The target is a DUF971 family protein from Silvimonas.

Target sequence: MTPQQVVLTAQTLLLDWGDGPLRLTHVQLRAACRCSQCEAARRQGRGQTPAQDIRITRVEPLGHYAVQLVFSDGHDRGIYPWSMLRQLAA

Starting binder sequence: GISKEELIEEIIKFAEEVGDLIEEDFEKAKKKLIKFAEKYKNQYSPYTIGDYMFEAVGRTSGEKKKKALKLLALYEWEYYDYLEEQNQ

In silico complex, binder last:
Amino acid sequence: MTPQQVVLTAQTLLLDWGDGPLRLTHVQLRAACRCSQCEAARRQGRGQTPAQDIRITRVEPLGHYAVQLVFSDGHDRGIYPWSMLRQLAA
Amino acid sequence: GISKEELIEEIIKFAEEVGDLIEEDFEKAKKKLIKFAEKYKNQYSPYTIGDYMFEAVGRTSGEKKKKALKLLALYEWEYYDYLEEQNQ
């Protein structure tokens, strides 16, 4: 379910499904990446804390299902279903 | 067994098959994904299959790329959880 509003700010990705804004920090989103590279690292016991100054540089929606987020560290493998973003913000 | 290049081509074909289905009937798309991934589980780790799905994105453009991206998202957010549930 695509949010009614998606706003990228310097500090957060703001999402609103009509019941008020929900905010996720750029660090939260980078840490939540579940791409195969990130999942493999966790399996090896190497959880990574993203740099505190990490930021989203591009937001690319994928229809009504998901959004691709590109980060300032060059990471472009992060693809997030809209429903999972709502769960993360709760 | 299937080679890397052959599996990537199968991934592209599969993304064409399920790309619209993900938004039309999510549970059916998820069941098809699980069957697809389990077909190759004895040769490739789930993380290797995920890497190949990302490579499929890089090898496609336009609508094919959008479908490959949707498949990749479905795989990353549904299949790893499915595997954990199977490990009991």

All structures and binding effects described here are predictions, obtained by evaluating computer-generated interfaces rather than by measurement.

The mutation F54->L in the binder is expected to lower affinity for the target. From helix 3, F54 rests against R77 in a target loop, and leucine keeps that contact. An aromatic ring offers arginine a broad, flat face that leucine lacks, which may explain the loss. The starting design remains the running best.

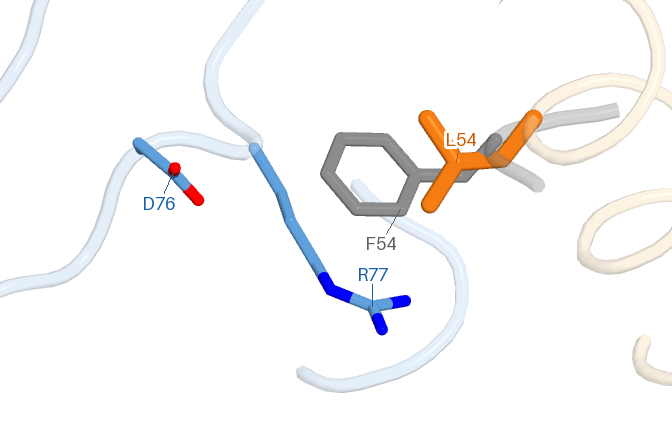
F54->L beside target D76 and R77, with the old side chain in gray, the new one in orange and target residues in blue. These views use one predicted model apiece and draw its polar contacts as dashes; the discussion ignores those that don't recur across predictions.

For the W77->L mutant, the predicted verdict is an impaired binder. W77, in helix 4, lies against target R34, Y80, P81 and M84 and hydrogen-bonds to the backbone of target I79. Leucine only grazes R34 and P81 and has no side-chain donor, so it probably falls short in both shape and chemistry. Tryptophan is retained.

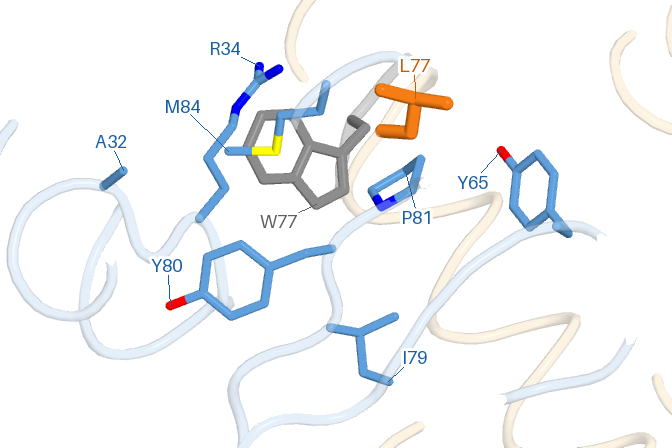
W77->L among target A32, R34, Y65, I79, Y80, P81 and M84.

When A73->K is introduced, the computed outcome is a decline in binding. This helix 4 alanine sits against Y65 and I79, both strand residues of the target. A long, charged side chain may be hard to accommodate there, but the lysine cannot be placed reliably in the model, so the explanation is tentative. Alanine stays.

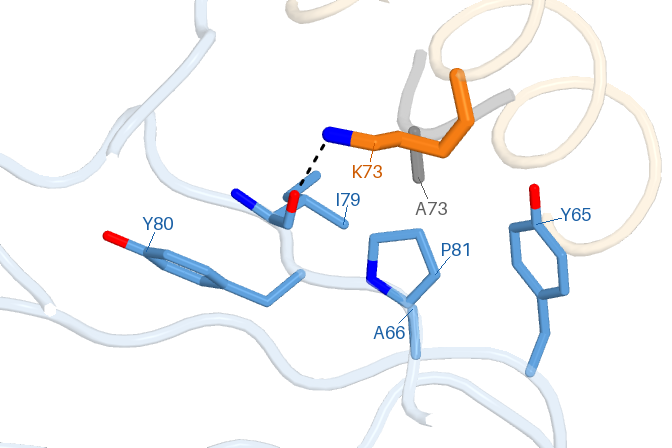
A73->K near target Y65, A66, I79, Y80 and P81.

F26->L is expected to leave affinity essentially intact. Both side chains reach from helix 2 to target Y65, suggesting that this contact can be made by a hydrophobic group without an aromatic ring. With no clear gain, the running best keeps F26.

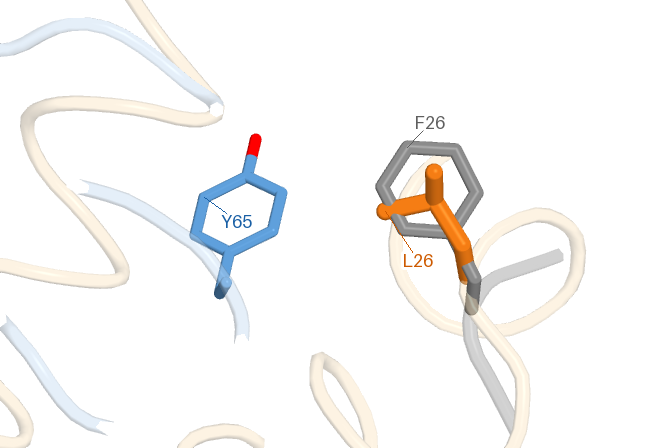
F26->L next to target Y65.

The K70->E mutant is predicted to be an equivalent binder. In helix 4, lysine only brushes target L62 and Y65, whereas glutamate settles against Y65. Neither forms a salt bridge with the target, which may be why reversing the charge matters so little. The mutation is not carried forward.

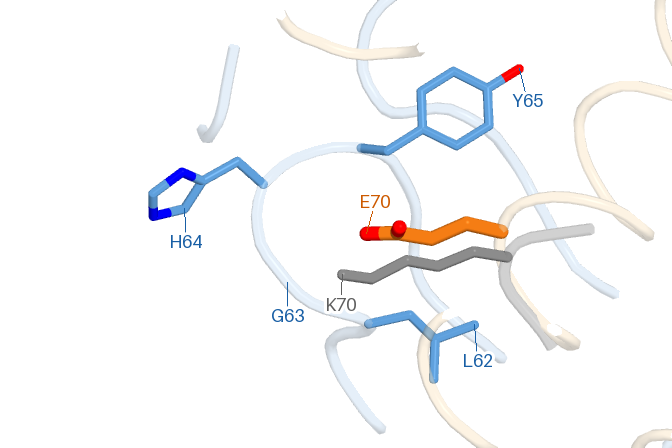
K70->E alongside target L62, G63, H64 and Y65.

With W77->F, the modelled outcome is weaker binding. Phenylalanine preserves the contacts with target R34, Y80, P81 and M84, but lacks the indole NH that bonds to the backbone of I79. Nearby, binder E76 exchanges its contact with target R34 for hydrogen bonding to S36. Leucine and phenylalanine both forfeit the bond to I79, so this site appears to favor a large ring that also carries a donor. W77 is again retained.

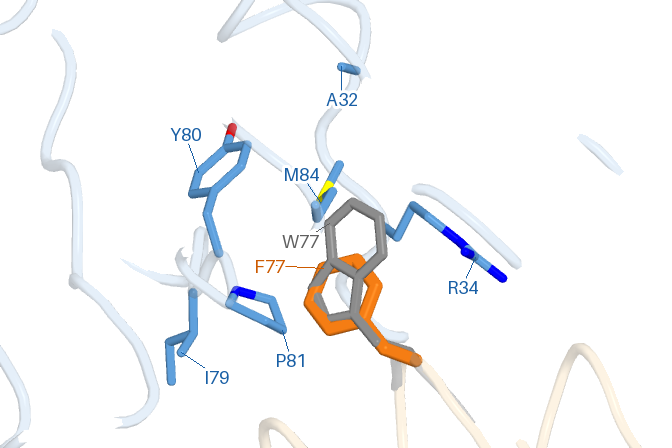
W77->F among target A32, R34, I79, Y80, P81 and M84.

Y80->Q in the binder is expected to have little effect on affinity. This helix 4 tyrosine hydrogen-bonds to target S36 and leans on E39, while glutamine makes only a glancing contact with target R34. Binder D51 picks up a hydrogen bond to S36, perhaps offsetting what is lost. The starting design is still the running best.

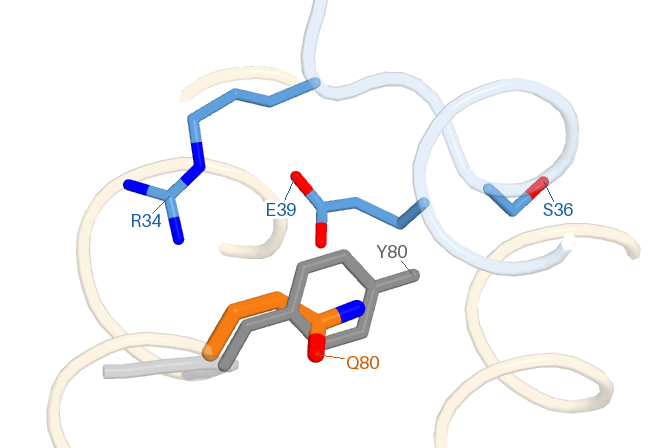
Binder Y80->Q near target R34, S36 and E39.

For F54->W, the predicted verdict is a greatly improved binder. Tryptophan keeps the contact with target R77 and extends it to the adjacent D76, while binder E76 gains a hydrogen bond to the backbone of target S36. The progression from leucine through phenylalanine to tryptophan suggests that a broader aromatic face covers this loop more effectively. This mutant becomes the running best.

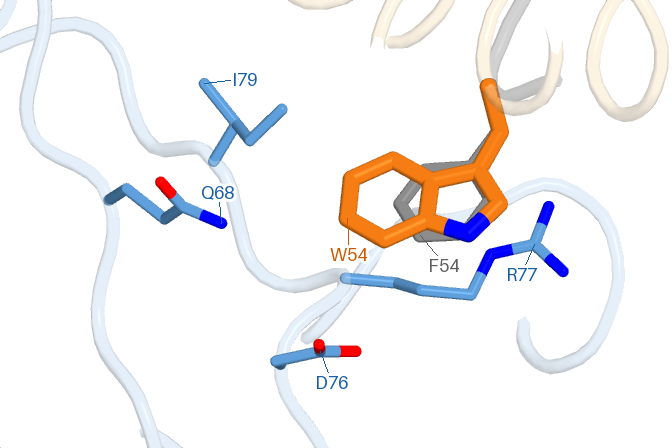
F54->W with target Q68, D76, R77 and I79.

Introducing E76->N gives a computed improvement in binding. The helix 4 glutamate touches target R34 and C35 and bonds to the backbone of S36; the shorter, neutral asparagine keeps only the R34 contact. Binder D51 takes over from binder Y80 in hydrogen bonding to S36, and binder L74 stops resting against target Y65. Removing a negative charge may favor the acidic D51 approaching S36, but the contacts alone do not explain the gain. The running best now carries F54->W/E76->N.

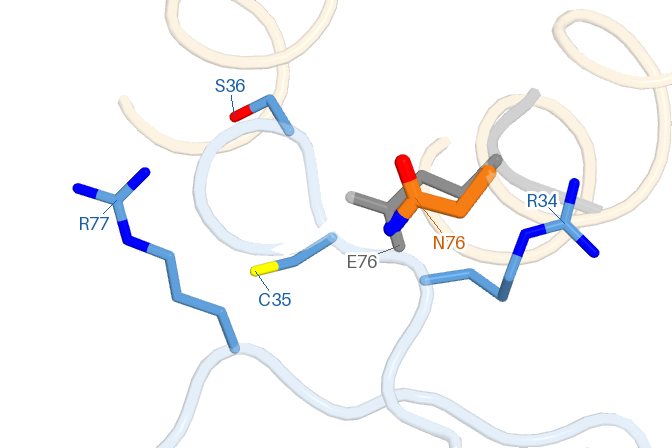
E76->N beside target R34, C35, S36 and R77.

Y47->D is expected to reduce affinity. From helix 3, tyrosine spreads across E39, A40 and R43 on a target helix. Aspartate replaces this packing with a salt bridge to R43, while binder E84 loses its own bridge to that arginine and binder L74 regains its packing against target Y65. The new ion pair thus seems merely to displace an existing one, at the cost of the surface covered by the ring. Y47 is kept.

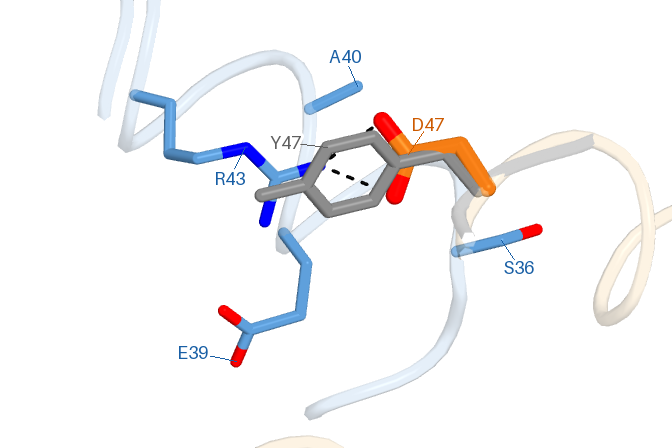
Y47->D facing target S36, E39, A40 and R43.

The L74->M mutant is predicted to be on a par with the running best. This helix 4 position hydrogen-bonds to target Y65 through its backbone, an interaction that survives the change of side chain. Methionine adds packing against Y65, but binder K70 loses contact with target L62, and the two effects may cancel. Leucine stays.

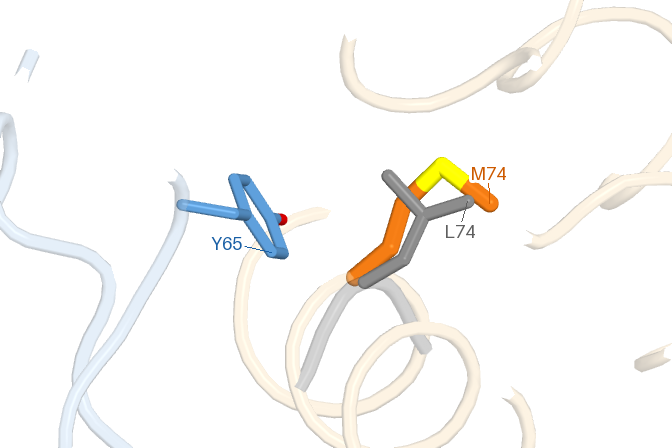
L74->M next to target Y65.

When A73->Q is made, the modelled outcome is a steep decline in binding. Glutamine retains the contacts with target Y65 and I79 and also reaches P81. However, binder E23 loses its contact with target H64 and its hydrogen bond to the Y65 backbone, and binder F26 separates from Y65. The longer side chain probably acts as a wedge, gaining a local contact while prying its neighbors off the target. It is not adopted.

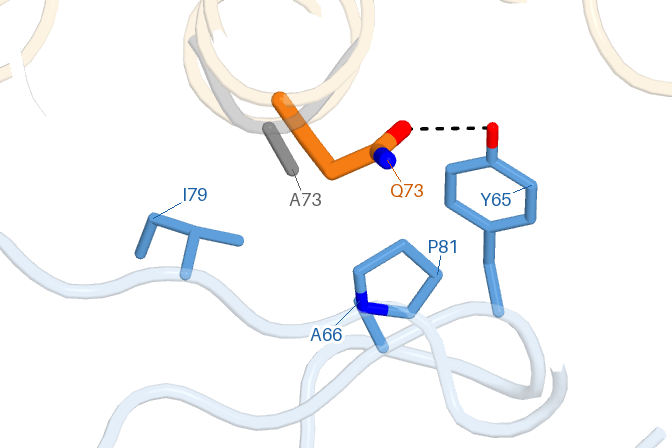
A73->Q among target Y65, A66, I79 and P81.

I22->F is expected to lower affinity sharply. Phenylalanine, like isoleucine, contacts target Y65 from helix 1, but the adjacent binder E23 loses its hydrogen bonds to the backbone of target H64 and Y65, along with its packing against Y65. Such bonds depend on close approach and precise geometry, which the bulkier ring plausibly disturbs. The running best keeps I22.

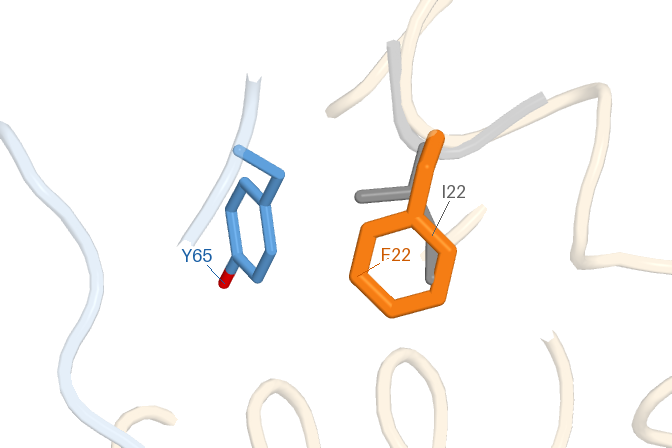
I22->F next to target Y65.

For A73->I, the predicted verdict is a severely impaired binder. Isoleucine touches target Y65, I79 and P81, and new contacts form between binder W54 and target I79 and between binder Y80 and target S36. Yet binder I22 parts from Y65, and binder E23 loses both its packing and its hydrogen bond at target H64. Charged, polar and hydrophobic replacements all fare worse than alanine, which points to size as the constraint. A73 is retained.

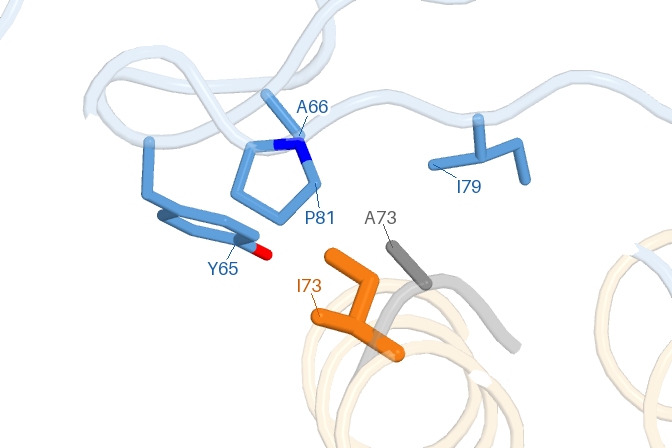
A73->I among target Y65, A66, I79 and P81.

With L69->K, the computed outcome is stronger binding. The helix 4 leucine lies against L62 and I79 on the target's strands. Lysine preserves these contacts and adds a salt bridge to target E60 and a hydrogen bond to target Q68. Its hydrocarbon stem can evidently stand in for leucine, while its charged tip reaches polar partners at the edge of the hydrophobic patch, the likely source of the gain. The running best becomes F54->W/L69->K/E76->N.

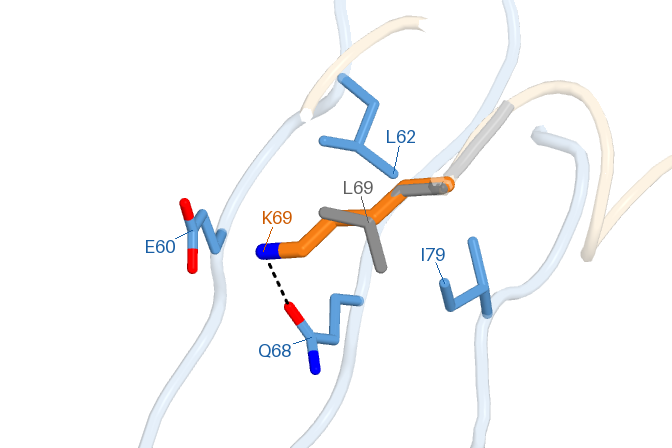
L69->K with target E60, L62, Q68 and I79.

E78->L is expected to weaken binding. Neither side chain at this helix 4 position engages the target consistently, although binder A73 loses its contact with target Y65 in the mutant. An indirect effect on how the helix sits is possible, but the contacts offer no clear explanation. Glutamate is kept.

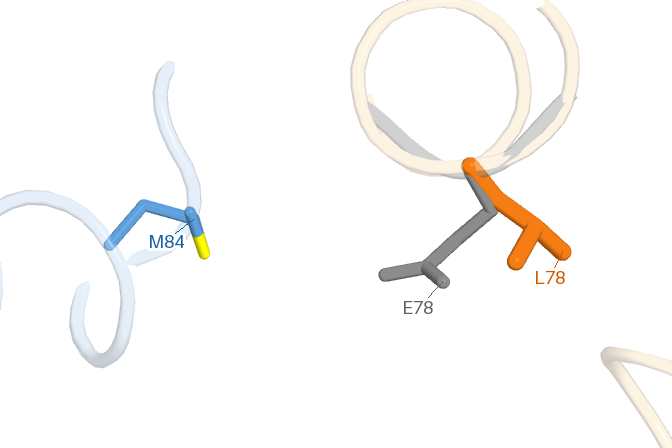
E78->L, shown with target M84.

The I22->V mutant is predicted to bind about as well as the running best. Valine still touches target Y65, and the hydrogen bonds made by binder E23 persist; only a bond between binder Y47 and target R43 is lost. A slightly smaller branched side chain thus appears to fit where phenylalanine does not. The running best is unchanged.

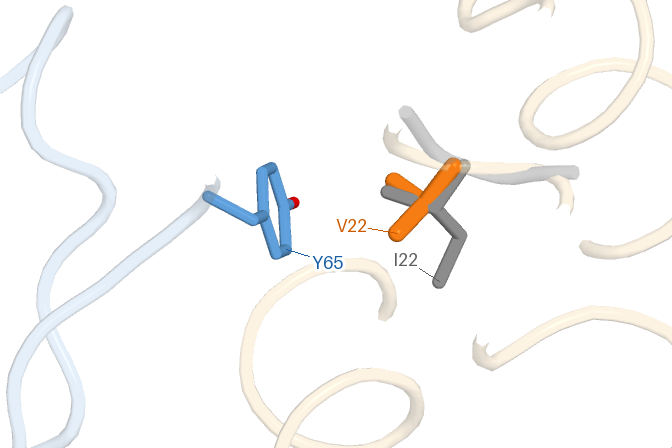
I22->V next to target Y65.

Introducing I22->W produces a large decline in modelled binding. Tryptophan contacts target Y65, but, as with phenylalanine, binder E23 loses its packing against that residue and its hydrogen bonds to the backbone of H64 and Y65. The recurrence supports the inference that bulk at position 22 holds E23 away from its partners. Isoleucine is retained.

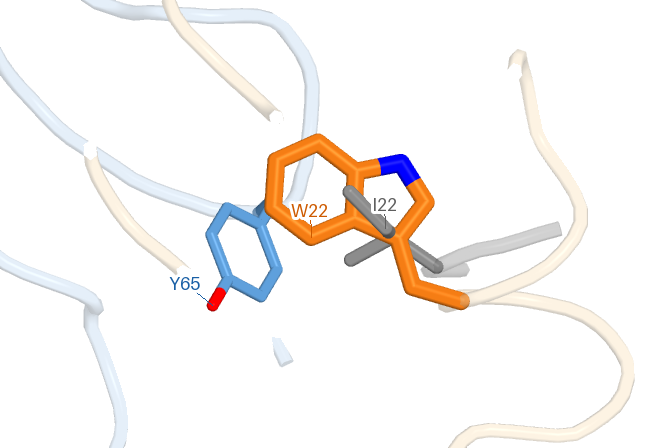
I22->W next to target Y65.

The best design overall carries F54->W/L69->K/E76->N. It is predicted to bind far better than the starting design, and its interface is modelled with confidence.

Final binder sequence: GISKEELIEEIIKFAEEVGDLIEEDFEKAKKKLIKFAEKYKNQYSPYTIGDYMWEAVGRTSGEKKKKAKKLLALYNWEYYDYLEEQNQ

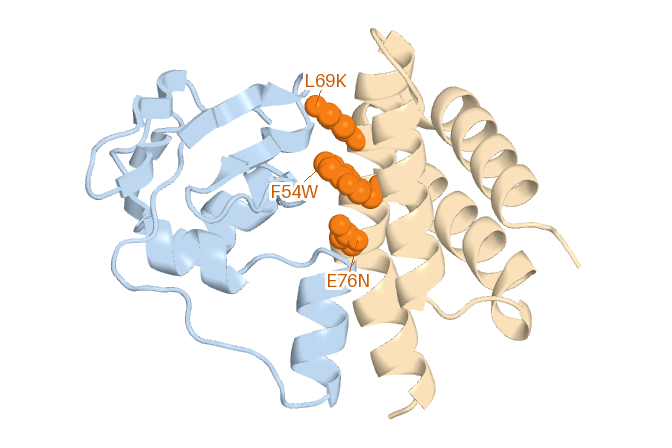
The whole final complex, with the target in pale blue, the binder in pale orange and the side chains that differ from the start as orange spheres.

Against this target, the predictions favor aromatic side chains at three binder positions. Tryptophan at 77 fits among target R34, Y80, P81 and M84 while bonding to the backbone of I79, tryptophan at 54 covers target D76 and R77, and tyrosine at 47 spans target E39, A40 and R43. Every smaller replacement tried at these positions is predicted to weaken binding.

Around target Y65, the predictions instead favor compact side chains: alanine at binder position 73 and isoleucine or valine at 22. These appear to leave room for binder E23 to bond to the backbone of target H64 and Y65. Added bulk at either position is the chief thing to avoid, even when it creates new contacts.

Among the polar positions, lysine is preferred at 69, where it combines packing against target L62 and I79 with bonds to E60 and Q68. Asparagine is preferred to glutamate at 76, and glutamate to leucine at 78, for less evident reasons. The salt bridges from binder D51 to target R77 and from binder D81 to target R34 are present in both the starting and final models, though neither is tested by mutation. Binder positions 26, 70, 74 and 80 each tolerate the one substitution tried, making them the likeliest places to vary the sequence without losing predicted affinity.